# Reading an antibody interface on an Lrp/AsnC family regulator

The surface our binder covers combines a helix, the edge and face of a β-sheet, and the loops around them. It is rich in glutamates, with basic and hydrophobic side chains among them. It belongs to an Lrp/AsnC family transcriptional regulator from a Euryarchaeota archaeon.

Target sequence: MLHLTQAFVLINVEKGRVKEVLERLKEVEEVLEVDAVTGAYDIIALVRAPDEEALTRDVLLGKIHNIPGITETSTAIILEV

Starting binder, an antibody Fv: VH: QVQLVQSGAEVKKPGSSVKVSCKASGGSISRMIISWVRQAPGQGLEWMGWIAGYSGRTNYAQKFQGRVIITADESSNTAYMELNSLKSEDTAVYYCAKRGWYYNDSSDSYTLIGESIWGQGTMVTVSS VL: DIVLTQTPLSLPVSLGDQASISCRSSQSLLGYRGDSYLHWYLQKPGQSPKLLIYKASNRYSGVPDRFSGSGSGTDFTLKISRVEAEDLGVYFCSQAYNPSLITFGAGTKLELK

Predicted complex (target, then binder):
């Protein structure tokens, strides 16, 4: 059985850049869902990666953090309960 | 509207290599994720790997690791799949396909929906 | 790898018949929000595959309502309420639960008796 690490990546963006960042998140191969939201963050992305190391180094640092317009991210690993 | 147009059929000898092209129109390849999928005569679909056009990052199915090289060239808006050390069992139609997304404009959301756009296929025949 | 097993491999029909095709996954494809990451494709003779159903039950744009998908987790079904000539071809299920490693079922050939 293949067990993948799932996470919500909570994203804030520069004013007026939500749609631009939504479009760029589709280019990240580990991203499955992307939603514009209200509240403390502007965007929630659902991601799935082989493990936590791949999620952190490859997806977050290597890809998402490089998208212009992102001001902050917060990652919530989805627990299997 | 995005279209993918592939290079023409090829006949190759065992031990040689083939490089199939997949030219995108209606969108930039640097913003696409392109998979390569093959189908041997009378057989099913076999996923070979993908490339993320923005980063150039690839992932290959284990069966093809070490033999397949997938690349993308932004200036020509074209993805390529090169398969080395060809054998007769590599005779197949080779497809490129673009990862699809459904956009819900009432919620400003995207969800992954599989391979929504496919090239026309490229027949590669490997025979002596 | 996530293995998808389709049954039957061949389904002979007459035009107007109801058809049912099964796909079983080696592990659950169920996502956090209850969606299953299973897709169906139709490959007509001499053509490329085309997306038919996404996330188990959602018809892709332009797909007639005689096609319906159902199932969740590991067991999935594609039904055609009344088969038309344009529906003949090979049906494949595919999973995108692992977005970095796509797999396909072996296919089900829908053909005339």

The structures here are computed rather than measured, and each effect we discuss rests on how favorably the modelled interface is rated.

Heavy-chain residues carry the prefix H:, light-chain residues carry L:, and unprefixed residues are the target's. Numbering is sequential along each chain and follows no antibody scheme. Each round alters the parent, the best design so far.

## Round 1: L:Y97H

Problem: L:Tyr97, in CDR-L3, rests against Leu4 and Arg48 and hydrogen-bonds to Arg48 through its backbone. What is the verdict on L:Y97H?

Solution: Detrimental, by prediction, so we keep the parent. The variant has no reliable pose from which to read contacts. Histidine is smaller and more polar, and probably covers the leucine and the arginine's long stem less well.

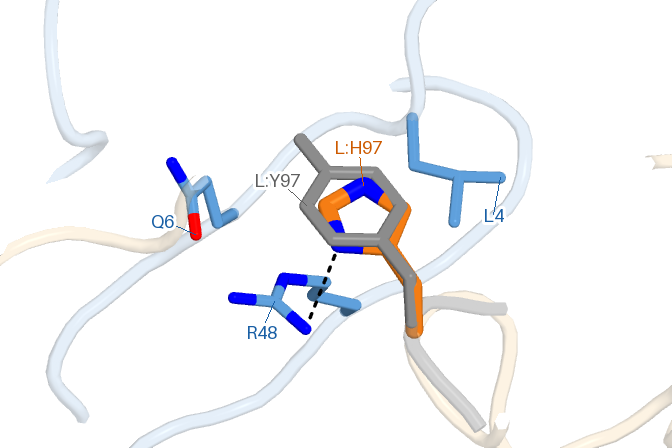
L:Y97H beside Leu4, Gln6 and Arg48, with the old side chain gray, the new one orange and target residues blue, as in all the close-ups. The close-ups each come from a single predicted structure, whose polar contacts are dashed; a bond that most other predictions lack is treated as absent in the text.

## Round 2: H:R57E

Problem: H:Arg57, in CDR-H2, lies against Lys63, putting like charges together. True or false: H:R57E weakens predicted binding.

Solution: True, and by a wide margin. The model settles on no convincing complex, and the parent stays. Glutamate might suit Lys63, but Glu29, Glu30 and Asp58 are also nearby, so reversing the charge may create a worse repulsion.

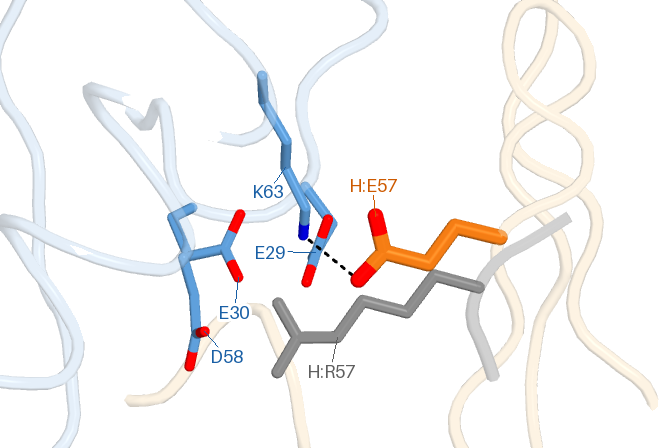
H:R57E with Glu29, Glu30, Asp58 and Lys63.

## Round 3: H:R99W

Problem: H:Arg99, in CDR-H3, hydrogen-bonds to the backbone of Glu29. Does H:R99W leave predicted binding unchanged?

Solution: No, it falls sharply, and we discard the substitution. With the pose uncertain, we can only infer that a rigid indole cannot reach the backbone as arginine's flexible, charged side chain does.

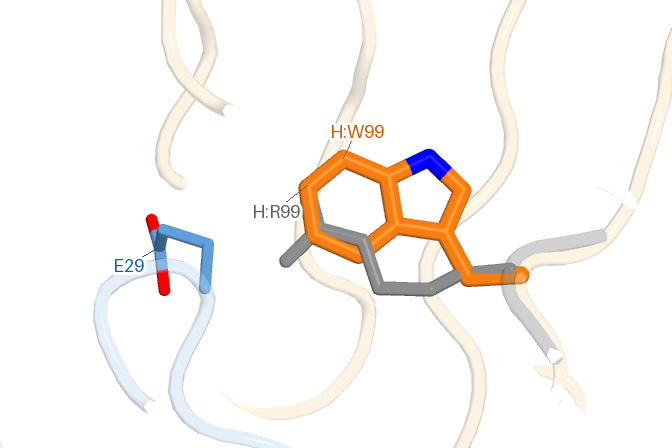
H:R99W near Glu29, with the variant laid onto the parent's pose.

## Round 4: H:Y110W

Problem: H:Tyr110, in CDR-H3, contacts Glu23 and Lys26 on the helix and hydrogen-bonds to Glu23, while its backbone pairs with that of Val34. How should we judge H:Y110W?

Solution: Strongly detrimental in the model, so tyrosine stays. No dependable pose emerges. Tryptophan is aromatic too, but it is bulkier and lacks the hydroxyl, which suggests that this site needs tyrosine's particular shape and polar tip.

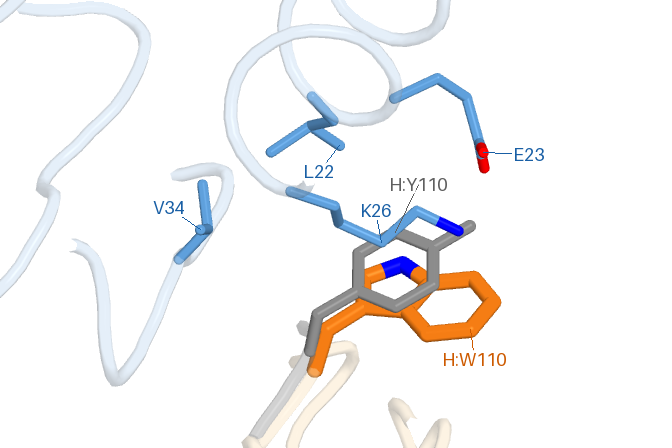
H:Y110W superimposed on the parent's pose, with Leu22, Glu23, Lys26 and Val34.

## Round 5: H:A52D

Problem: H:Ala52, in CDR-H2, only grazes Glu27 and Glu29. True or false: H:A52D is expected to make a weaker binder.

Solution: True, predicted binding drops, and the parent stands. H:Asp52 brushes Glu27 and Lys63, and H:Trp101 gains a hydrogen bond to the Lys26 backbone. That gain is apparently outweighed by the cost of placing a carboxylate beside glutamates.

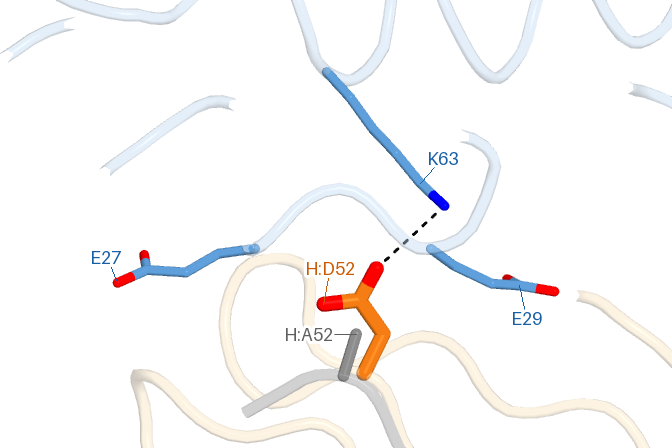
H:A52D among Glu27, Glu29 and Lys63.

## Round 6: L:P99I

Problem: L:Pro99, in CDR-L3, sits against Glu30 and Leu32. Is computed binding the same after L:P99I?

Solution: No, it goes down steeply, and proline is retained. The variant cannot be placed with confidence. Isoleucine offers hydrophobic surface, but proline also restrains the backbone, and that may hold this loop in a shape that fits.

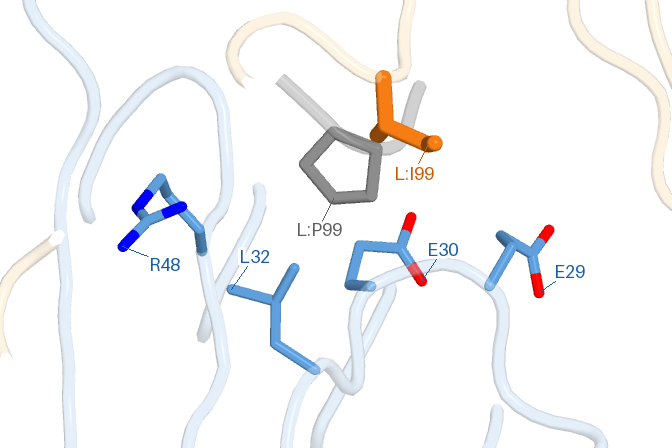
L:P99I overlaid on the parent's pose, with Glu29, Glu30, Leu32 and Arg48.

## Round 7: H:R99E

Problem: We return to H:Arg99 and its hydrogen bond to the Glu29 backbone. What is the verdict on H:R99E?

Solution: Heavily detrimental, as predicted, with no trustworthy pose, so we keep arginine. Glutamate cannot donate that bond and brings negative charge toward an acidic loop. Since neutral tryptophan also fares badly, losing arginine's own interaction is probably part of the cost.

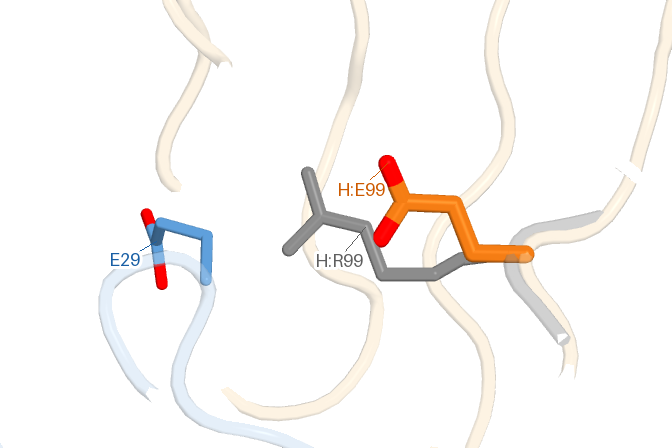
H:R99E near Glu29, with the variant placed on the parent's pose.

## Round 8: H:S109T and H:Y110K

Problem: In CDR-H3, H:Ser109 touches Asp35, and H:Tyr110 engages Glu23, Lys26 and Val34. True or false: H:S109T with H:Y110K weakens modelled binding.

Solution: True, it becomes far weaker, and neither substitution is kept. The pose is unresolved, and we cannot divide the blame. Lysine gives up the ring and could repel Lys26, but threonine's added branch might also disturb the loop.

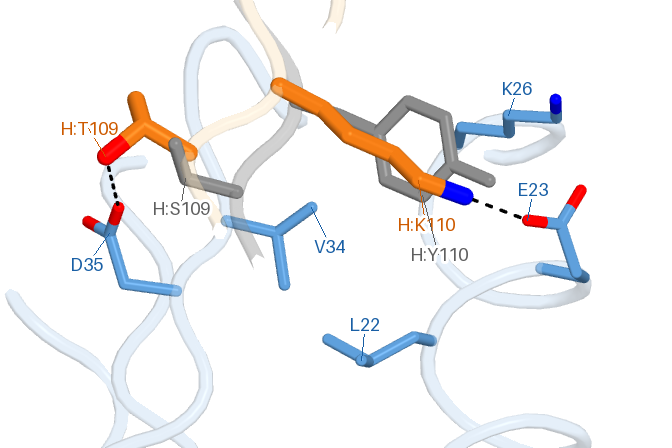
H:S109T and H:Y110K with Leu22, Glu23, Lys26, Val34 and Asp35.

## Round 9: H:Y54S

Problem: H:Tyr54, in CDR-H2, leans on Glu27. Does H:Y54S leave predicted binding where it is?

Solution: No, it goes up, and this variant becomes the parent. H:Ser54 still touches Glu27, so the contacts alone do not explain the gain. Perhaps a compact polar side chain sits more easily beside the carboxylate than a large ring does.

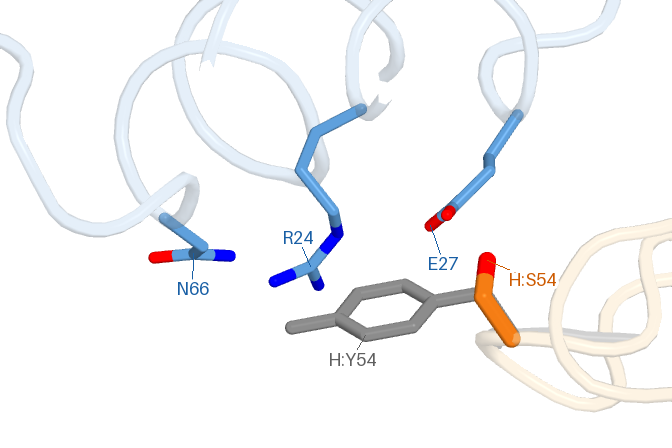
H:Y54S with Arg24, Glu27 and Asn66.

## Round 10: H:R57S

Problem: In the new parent, H:Arg57 forms a salt bridge with Glu29 while still pressing against Lys63. What do we make of H:R57S?

Solution: Beneficial, by prediction, and we carry it forward. H:Ser57 hydrogen-bonds to Glu29, and the close approach of positive charges is gone. Together with round 2, this suggests that a small, neutral residue suits a spot with both acidic and basic neighbors better than either charge does.

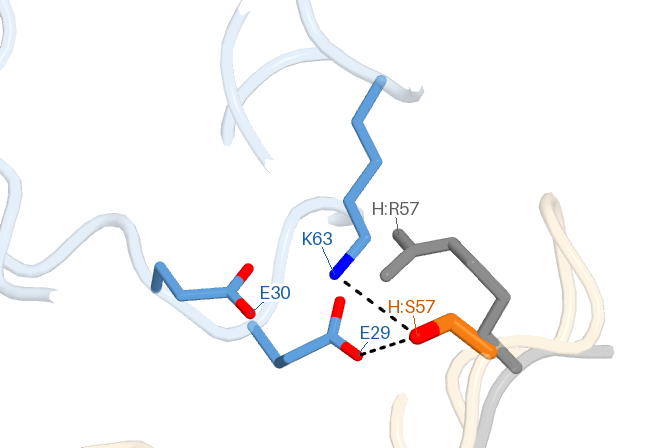
H:R57S beside Glu29, Glu30 and Lys63.

## Round 11: L:Y37L

Problem: L:Tyr37, in CDR-L1, meets the sheet at Leu32 and Arg48 and hydrogen-bonds to Glu33. True or false: L:Y37L lowers predicted affinity.

Solution: True, severely, so the parent is unchanged. The model finds no secure placement. Leucine is hydrophobic but shorter and has no hydroxyl, so it probably cannot serve this mix of polar and nonpolar partners.

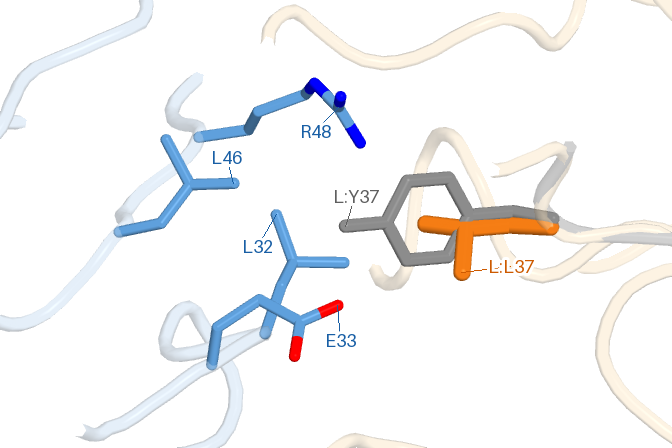
L:Y37L set onto the parent's pose, with Leu32, Glu33, Leu46 and Arg48.

## Round 12: H:W50H and L:A96F

Problem: H:Trp50, in CDR-H2, lies against Glu29, and L:Ala96, in CDR-L3, just reaches Leu32. Do H:W50H and L:A96F together leave modelled binding unchanged?

Solution: No, it rises, and both enter the parent. H:His50 still rests on Glu29, and L:Phe96 only skims Leu32. Elsewhere, H:Arg99 loses its packing against Glu29, and L:Pro99 its packing against Arg48. These contacts do not account for the improvement. Histidine may suit the acidic loop, or phenylalanine may brace the binder, but neither is tested alone.

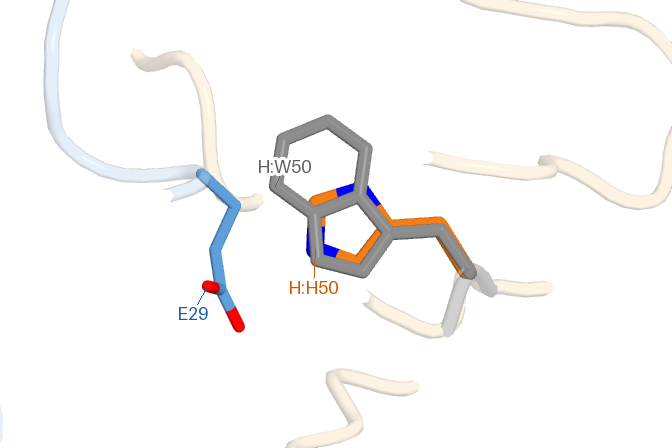
H:W50H next to Glu29.

## Round 13: H:Y103P

Problem: H:Tyr103, in CDR-H3, makes glancing contact with Lys19. What is the verdict on H:Y103P?

Solution: Neutral in the prediction, so we stay with the parent. H:Pro103 has no consistent target contact. H:Ser109 trades packing for a hydrogen bond with Asp35, H:Tyr110 loses contact with Leu22, and H:Thr111 loses its bond to Glu33. The ring at H:103 seems dispensable, and the loop appears to absorb these adjustments.

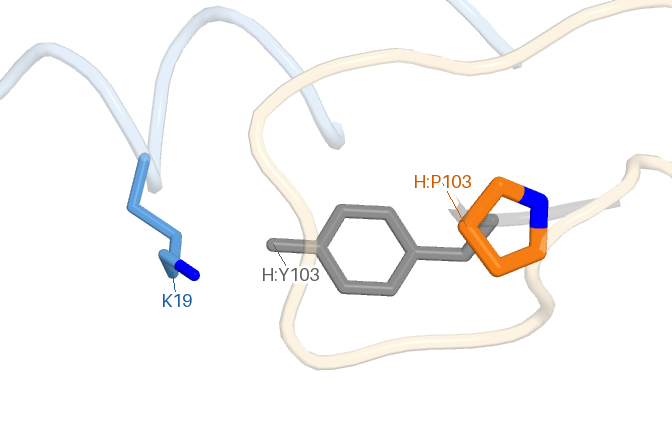
H:Y103P near Lys19.

## Round 14: H:S30H

Problem: H:Ser30, in CDR-H1, lies at the limit of contact with Glu27. True or false: H:S30H makes a weaker binder in the model.

Solution: False; predicted binding barely shifts, and we do not adopt it. H:His30 is just as marginal a neighbor of Glu27, so the position probably lies too far out to matter much.

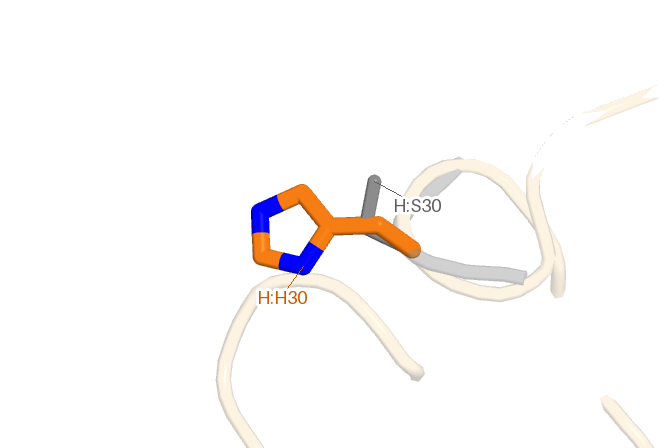
H:S30H, with no target residue close enough to be drawn.

## Round 15: L:Y37I

Problem: L:Tyr37 still contacts Leu32 and Arg48 and hydrogen-bonds to Glu33. Does L:Y37I leave expected binding unchanged?

Solution: No, it goes down, and tyrosine stays. L:Ile37 scarcely reaches Arg48 and loses the other partners. L:Arg33 gains a salt bridge with Glu33, but the hydrogen bonds from H:Ser54 to Glu27 and from H:Thr111 to Glu33, both present in this parent, disappear. As with leucine, an aliphatic side chain seems unable to replace the ring and hydroxyl.

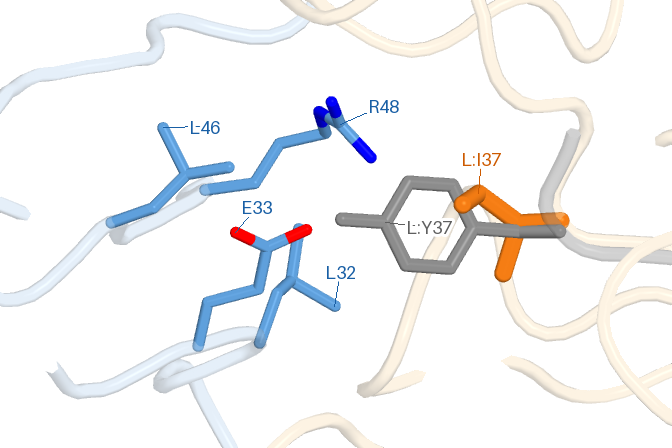
L:Y37I with Leu32, Glu33, Leu46 and Arg48.

## Round 16: L:S100Q

Problem: L:Ser100, in CDR-L3, lightly touches Glu29 and Glu30. How should we judge L:S100Q?

Solution: Neutral, as computed, and the parent remains. L:Gln100 hydrogen-bonds to Glu30 and nestles against it and Pro50. The added contacts may merely repay the cost of ordering a flexible side chain and stripping away its water.

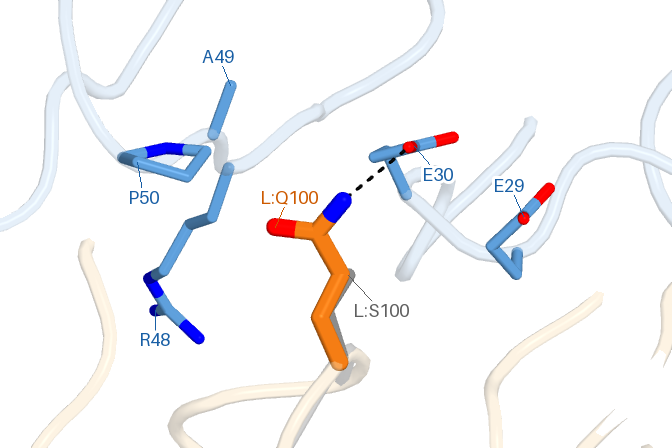
L:S100Q with Glu29, Glu30, Arg48, Ala49 and Pro50.

## The resulting design

The best design is that of round 12, carrying H:W50H, H:Y54S, H:R57S and L:A96F. Its predicted binding is far better than that of the start, and its interface is modelled with confidence.

Final sequence: VH: QVQLVQSGAEVKKPGSSVKVSCKASGGSISRMIISWVRQAPGQGLEWMGHIAGSSGSTNYAQKFQGRVIITADESSNTAYMELNSLKSEDTAVYYCAKRGWYYNDSSDSYTLIGESIWGQGTMVTVSS VL: DIVLTQTPLSLPVSLGDQASISCRSSQSLLGYRGDSYLHWYLQKPGQSPKLLIYKASNRYSGVPDRFSGSGSGTDFTLKISRVEAEDLGVYFCSQFYNPSLITFGAGTKLELK

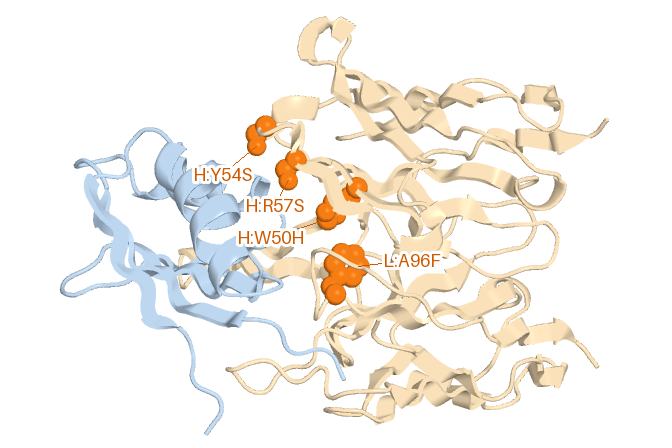
The whole final complex, with the target pale blue, the binder pale orange and the side chains that differ from the start as orange spheres.

## What this target wants

The predictions favor a CDR-H3 that runs along the target's strand, with the backbones of H:Asp108, H:Tyr110 and H:Leu112 paired to Ala36, Val34 and Leu32. They favor tyrosine at H:110 against the helix and arginine at H:99 for the Glu29 backbone. H:Trp101 covers Lys26, Val31 and Leu32, though no round tests it.

On the light chain, they favor tyrosines at L:37 and L:97 against Arg48, the former also bonding to Glu33, and proline at L:99 beside Glu30 and Leu32. Salt bridges from H:Arg31 to Glu27, L:Arg33 to Asp35 and L:Lys55 to Glu33 complement the acidic surface, but these too are untested.

In CDR-H2, small, neutral hydrogen-bonding side chains are preferred: in the final model, H:Ser54 bonds to Glu27, and H:Ser57 to both Glu29 and Lys63. H:His50 and L:Phe96 are supported only as a pair, while the changes tried at H:30, H:103 and L:100 make little difference.

The predictions argue against new carboxylates near the Glu27 to Glu30 stretch, aliphatic replacements for L:Tyr37, and the assumption that another aromatic ring can stand in for a well-placed tyrosine.